User: How does this starting nanobody sit on its target, the sulfur reduction protein DsrE from Actinomycetota?

Target: MKFLYLATSGTSDATKASIPFHFAVNGSVEVGHVTEIVLAGDAAEVILGDNATTMEGLGIPPMRELIEKVKEHSVAVFV

Nanobody: QVQLVESGGGSAQPGGSLRLSCAVSGSLDNLEYIGWFRQAPGKQRELVARIRASDNTLNYADSVKGRFTISRDNGWNTVYLQSNSLKPEDSAVYYCNVFLDDKPTGSYYAYWGQGTQVTVSS

Modelled complex:
Amino acid sequence: MKFLYLATSGTSDATKASIPFHFAVNGSVEVGHVTEIVLAGDAAEVILGDNATTMEGLGIPPMRELIEKVKEHSVAVFV
Amino acid sequence: QVQLVESGGGSAQPGGSLRLSCAVSGSLDNLEYIGWFRQAPGKQRELVARIRASDNTLNYADSVKGRFTISRDNGWNTVYLQSNSLKPEDSAVYYCNVFLDDKPTGSYYAYWGQGTQVTVSS
Repeated sequence: MKFLYLATSGTSDATKASIPFHFAVNGSVEVGHVTEIVLAGDAAEVILGDNATTMEGLGIPPMRELIEKVKEHSVAVFV
Repeated sequence: QVQLVESGGGSAQPGGSLRLSCAVSGSLDNLEYIGWFRQAPGKQRELVARIRASDNTLNYADSVKGRFTISRDNGWNTVYLQSNSLKPEDSAVYYCNVFLDDKPTGSYYAYWGQGTQVTVSS
């Protein structure tokens, strides 16, 4: 099954920004689904520069770990 | 666009060897990783080996370390997986994969080949 996750929140809300990444790599990828992420609106800033290095949502792994899993599993991210 | 065509799959006896090749065409601007994944029936696709383009660092899955060797030609046009000491557990479809990190936009592009079957007798 293929899942497309839409991210719309930027660096001002670490929890909302992290949720689509968390579900993509710790949900869909972990059960073997083909997974892609789309960044729209403020979310387009999340992986620019060093923005992700200090981002950590409430009850969600740090964004740097989520992005490492994105790259580990070769997950496409569209901006 | 990137196109990937795998070859070199087939049947082997336990302890045997196969050399997989991946022909790569198209634009490799912003190449971050190129390598091999595999998927056995009923299992998720897993990384086997990859090359980081920036510094040629090689990464291997623990299950293949010491048995498989990834390599490439000088121009990234062909990537190889020399698969030695094959085990029945290595039976899977092997996919060539390219991962591009377009840092100005933040986009990640993932390209996959059609796959080549490797079957090791049990």

Advisor: All structures and outcomes here are computed, not measured. Numbering runs sequentially along each chain.

The binder's CDR3 residue Y108 lies against target I67, V70, K71, A76 and V77, pairing backbones with V77. Target K71 forms salt bridges with binder E32 and D101, touches F99 and accepts a backbone hydrogen bond from R50. Target S74 hydrogen-bonds to binder N97, with F37, F99, A110 and W112 around it. Binder S107 hydrogen-bonds to target V79's backbone.

User: What do N to L at position 97 and G to R at position 106, both in CDR3, do?

Advisor: The pair scores far below the start, with no reliable pose. Leucine cannot keep the hydrogen bond to target S74, and arginine may fit poorly beside hydrophobic target I47 and L48.

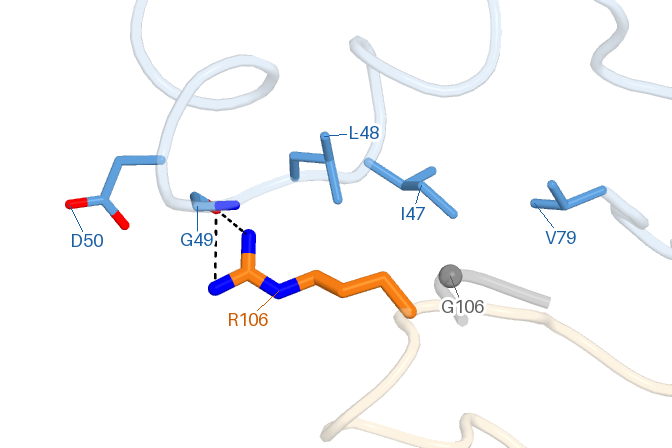
G to R at position 106 near target I47 and L48, with old side chains gray, new ones orange and target residues blue. Each close-up shows one of several predicted models, with close polar atoms joined by dashes; some don't hold up in repeat predictions, and the text doesn't count them.

User: And E to N at position 32, in CDR1, with G to E at position 106?

Advisor: This ranks worse. Binder E106 gains contact with target L48, but neutral N32 loses the salt bridge to target K71, probably the greater cost.

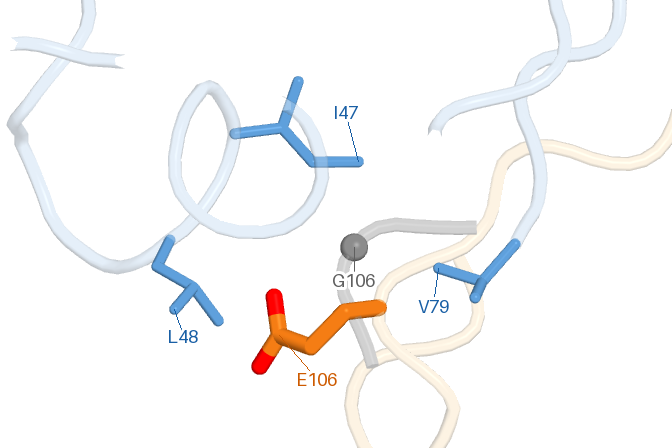
G to E at position 106, by target I47, L48 and V79.

User: What about T to L at position 105 and Y to F at position 108, in CDR3?

Advisor: The predicted effect is positive, and this becomes the running best. Binder F108 keeps the backbone pairing and trades target A76 for I47; dropping the hydroxyl plausibly suits this nonpolar patch. Position 105 only grazes the target either way, though neither replacement is isolated.

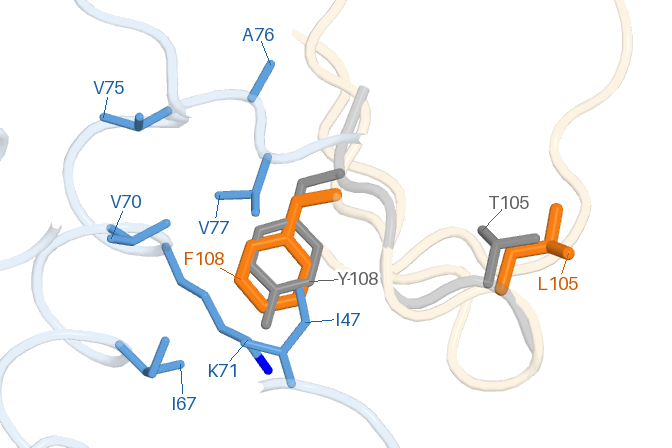
Y to F at position 108 and T to L at position 105, with target I47, I67 and V70.

User: Next, R to P at position 50, in CDR2, and F to G at position 99?

Advisor: The modelled interface deteriorates sharply, leaving the pose uncertain. Proline cannot donate the hydrogen bond to target K71's backbone, and glycine removes the ring resting on K71 and S74.

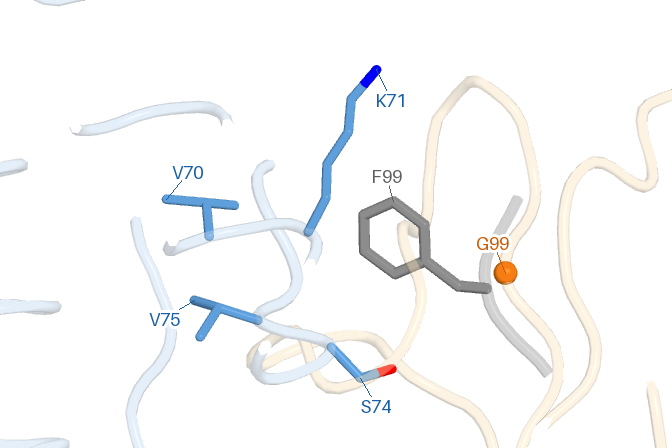
F to G at position 99, overlaid on the earlier pose by target K71 and S74.

User: How about N to R at position 97 with A to P at position 110?

Advisor: They rank far worse, and no dependable pose emerges. Arginine may be too long to replace the hydrogen bond to target S74, while proline could distort CDR3 nearby.

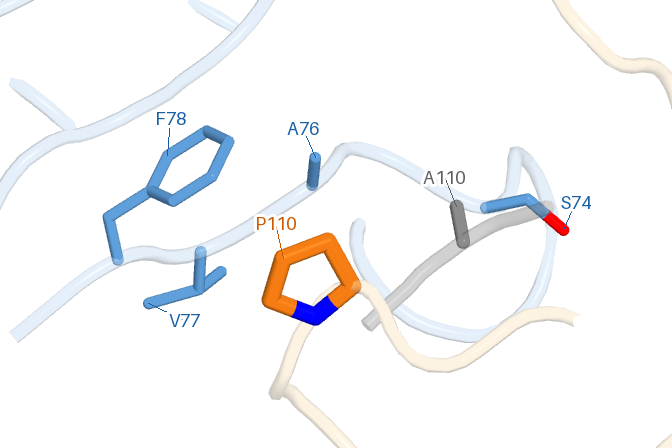
A to P at position 110, near target S74 and A76.

User: What follows from N to G at position 56, P to D at position 104 and G to P at position 106?

Advisor: They are predicted to improve binding, and all three carry forward. Where glycine only brushed the target, binder P106 nestles against A44, I47 and L48, and may stiffen CDR3. Neither G56, in CDR2, nor D104 holds a contact, so proline is the likeliest contributor, though never tested alone.

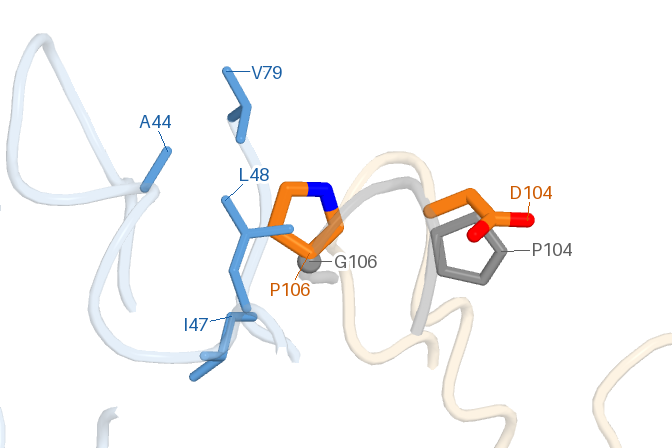
G to P at position 106 and P to D at position 104, with target A44, I47 and L48.

User: Within CDR1, what about D to Y at position 29, E to D at position 32 and Y to R at position 33?

Advisor: This round scores below the running best. Binder R33 gains a salt bridge to target E68, but the shorter D32 loses its bridge to K71, which may outweigh that. Position 29 stays off the target.

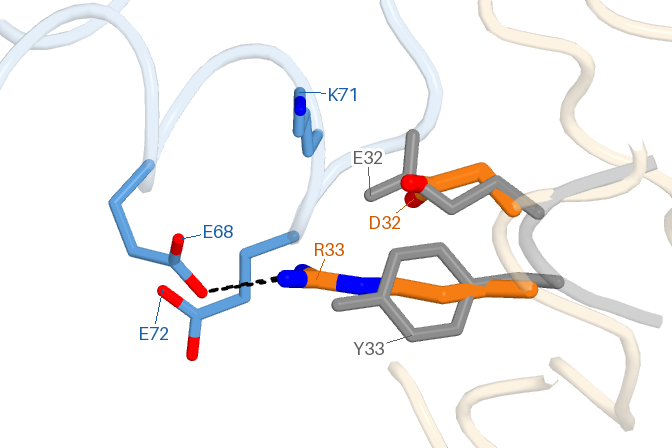
Y to R at position 33 and E to D at position 32, with target E68 and K71.

User: Consider E to F at position 32, N to D at position 97 and D to G at position 101.

Advisor: The predicted effect is strongly negative, without a trustworthy pose. Both acidic partners of target K71 disappear, and the hydrogen-bond partner of S74 becomes charged.

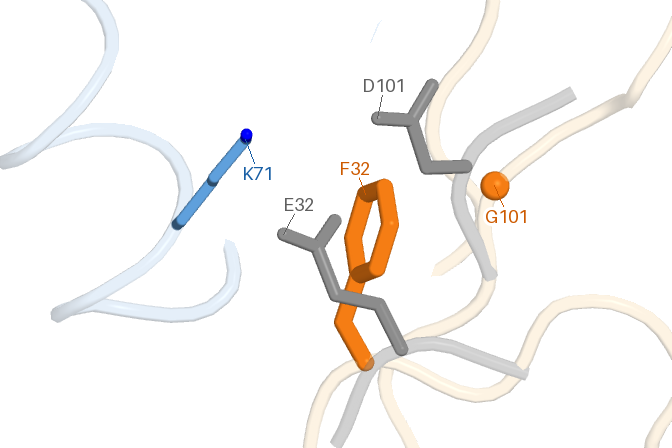
E to F at position 32 and D to G at position 101, beside target K71.

User: And V to S at position 98 with F to E at position 99?

Advisor: These rank far worse, with the placement unresolved. Binder V98 hardly meets the target but may support the loop. Glutamate, despite target K71 nearby, probably cannot replace the ring's packing.

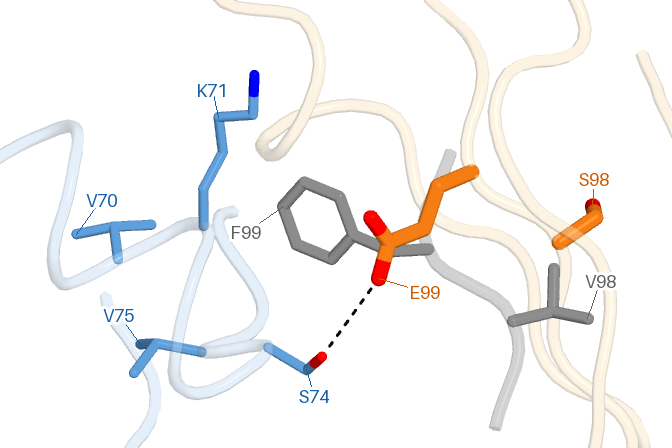
F to E at position 99 and V to S at position 98, near target K71 and S74.

User: What of F to V at position 99 with S to Y at position 107?

Advisor: The design scores far below the running best and has no convincing pose. Valine offers target K71 and S74 less surface, while tyrosine may crowd the spot where serine meets target F78.

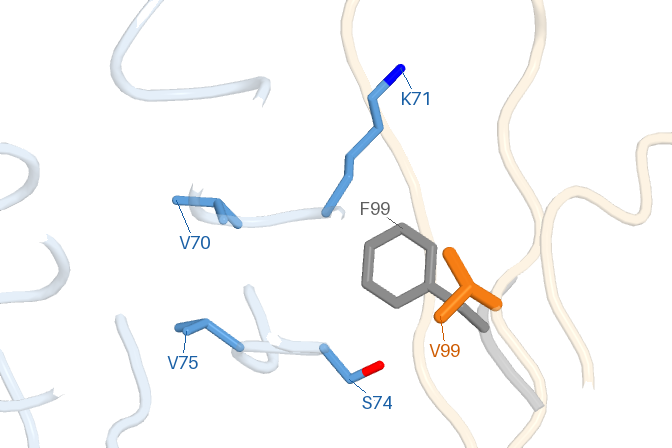
F to V at position 99, by target K71 and S74.

User: How do E to M at position 32, V to N at position 98 and F to W at position 108 fare?

Advisor: They are predicted to impair binding severely, and the pose is unreliable. Methionine cannot form the salt bridge to target K71, asparagine may unsettle CDR3, and tryptophan may overfill phenylalanine's site.

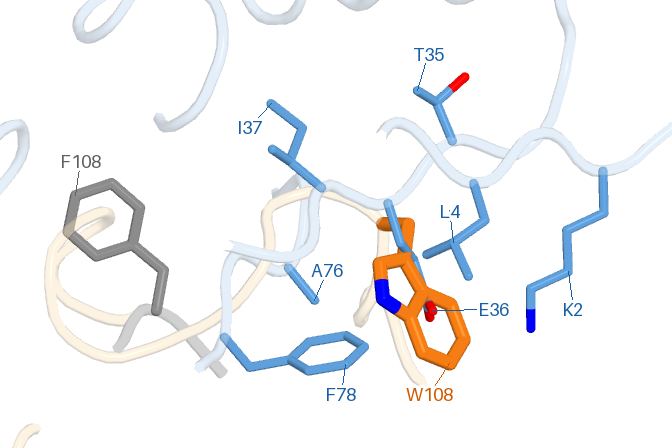
F to W at position 108, overlaid on the earlier pose, with target residues including A76 and F78.

User: What about N to L at position 97 with D to R at position 101?

Advisor: The modelled interface deteriorates greatly, with no settled pose. Leucine gives up the hydrogen bond to target S74, and arginine would put a like charge beside K71.

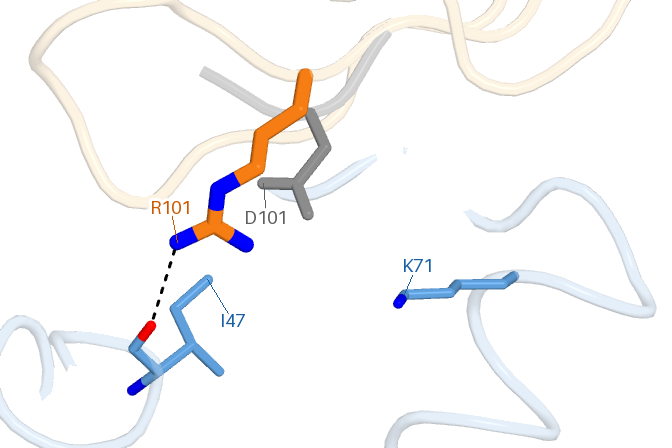
D to R at position 101, with target I47 and K71.

User: And S to K at position 107 with A to L at position 110?

Advisor: This ranks far worse, its placement doubtful. The original small side chains lie against target F78 and S74 respectively, and larger ones may push CDR3 away.

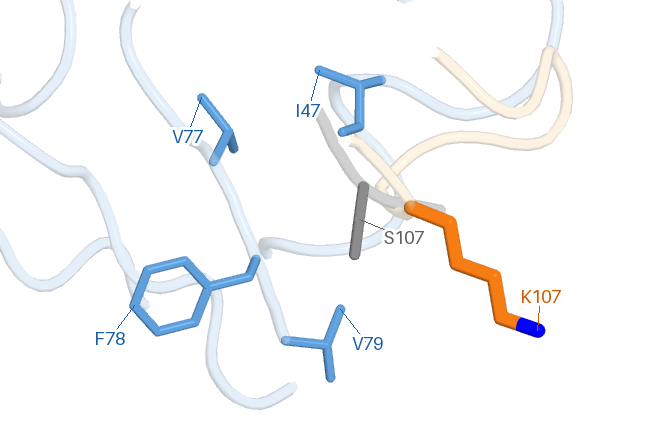
S to K at position 107, overlaid on the earlier pose near target F78.

User: What happens with R to F at position 50 and F to Y at position 108?

Advisor: The predicted effect is strongly negative, and no firm pose results. Tyrosine 108 was accommodated at the start, so suspicion falls more on losing binder R50's hydrogen bond to target K71.

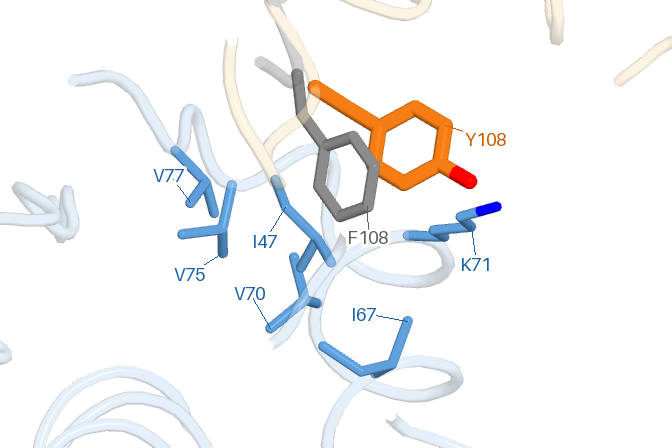
F to Y at position 108, overlaid on the earlier pose by target I47, I67 and V70.

User: Take F to H at position 99, F to Q at position 108 and A to F at position 110.

Advisor: Together they score far below the running best, without a credible pose. Polar groups replace the rings on target K71 and the I67 patch, and added bulk may crowd S74.

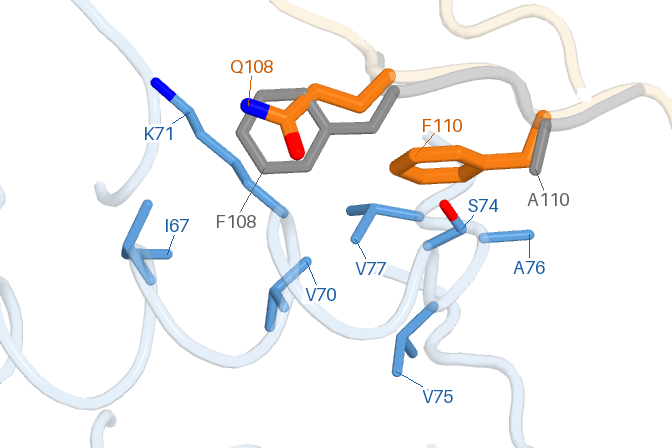
F to Q at position 108 and A to F at position 110, with target I67, V70 and S74.

User: How about S to I at position 107 with F to V at position 108?

Advisor: They rank far worse, and the pose is unclear. Valine probably cannot span target I47, I67 and V70 as the ring does, and isoleucine may sit awkwardly by F78.

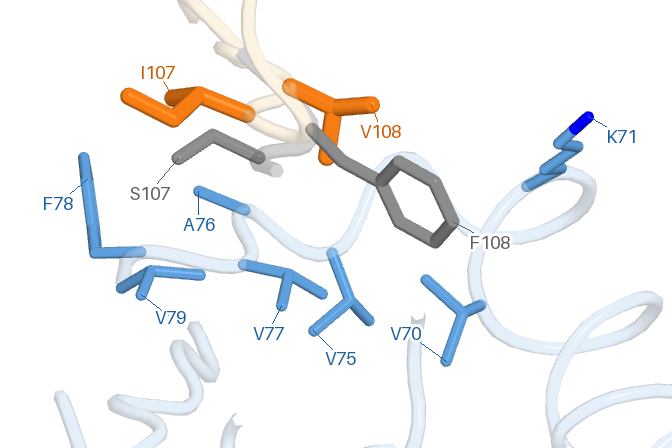
F to V at position 108 and S to I at position 107, near target V70, V77 and F78.

User: And N to Y at position 97 with F to W at position 99?

Advisor: The pair is predicted to impair binding greatly, leaving no reliable placement. Both positions meet target S74, where larger rings may clash and displace the hydrogen bond.

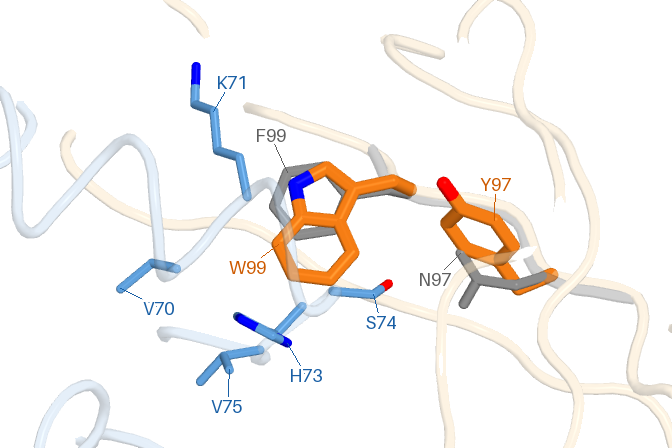
F to W at position 99 and N to Y at position 97, overlaid on the earlier pose by target S74.

User: What do Y to R at position 33 and L to T at position 105 do?

Advisor: The modelled interface improves, giving a new running best. Tyrosine only skimmed target K71; binder R33 lies along it and forms salt bridges with E68 and E72. Binder R50 swaps its backbone hydrogen bond for a bridge to E72, which binder N59 also hydrogen-bonds. Position 105 stays marginal, so arginine probably drives the gain, this time with E32 intact.

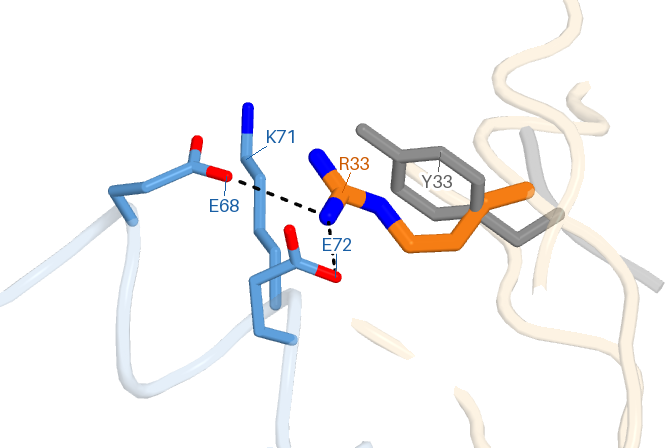
Y to R at position 33, with target E68, K71 and E72.

User: What about R to D at position 33, N to G at position 59 and S to W at position 107?

Advisor: This scores far below the running best. Binder W107 packs widely, including against target F21, L39 and V46, but D33 and G59 lose the links to target E68 and E72. The salt bridges of binder R50 and D101 also go. The new packing apparently cannot repay those losses.

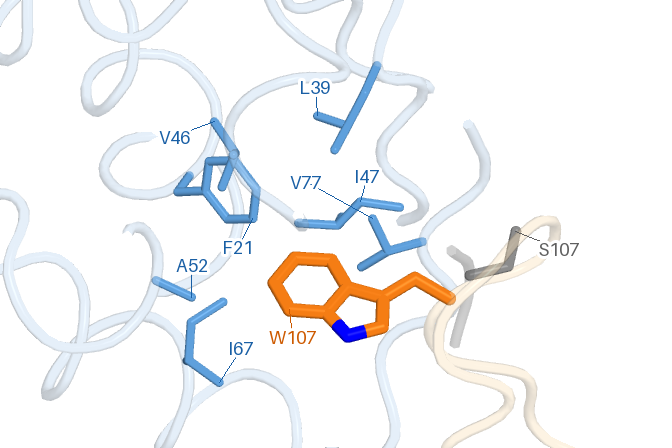
S to W at position 107, among target F21, L39, V46 and I47.

User: Which design comes out best overall?

Advisor: The one from round 18, which ranks far better than the start, with moderate confidence in its predicted interface. It carries R33, G56, D104, P106 and F108.

Final sequence: QVQLVESGGGSAQPGGSLRLSCAVSGSLDNLERIGWFRQAPGKQRELVARIRASDGTLNYADSVKGRFTISRDNGWNTVYLQSNSLKPEDSAVYYCNVFLDDKDTPSFYAYWGQGTQVTVSS

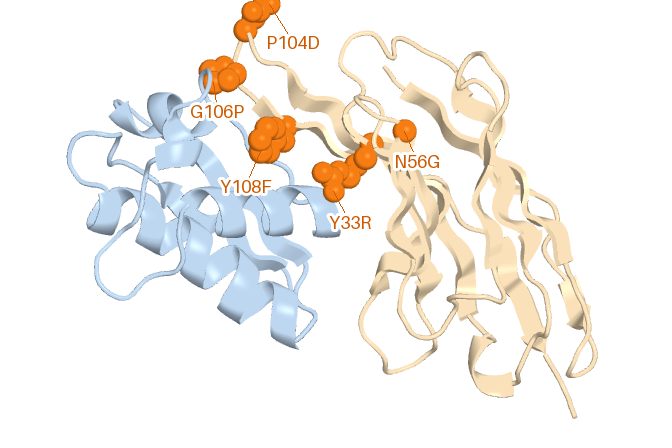
The final complex, with the target pale blue, the binder pale orange and changed side chains as orange spheres.

User: So what does this target want from a binder?

Advisor: The predictions favor complementary charges along the target's helix: binder E32 and D101 for K71, and arginines at 33, 50 and 52 for E68 and E72, supported by N59. They favor nonpolar packing from binder F108 on target I47, I67 and V70, with its backbone paired to V77, and from P106 on I47 and L48. Around target S74, they favor hydrogen-bonding N97, aromatic F99 and small A110.

They disfavor shortening or removing the acids, losing those arginines tested, swapping the phenylalanines, or adding bulk at 97, 107 or 110. Because the replacements come in combinations, each single-position preference remains an inference.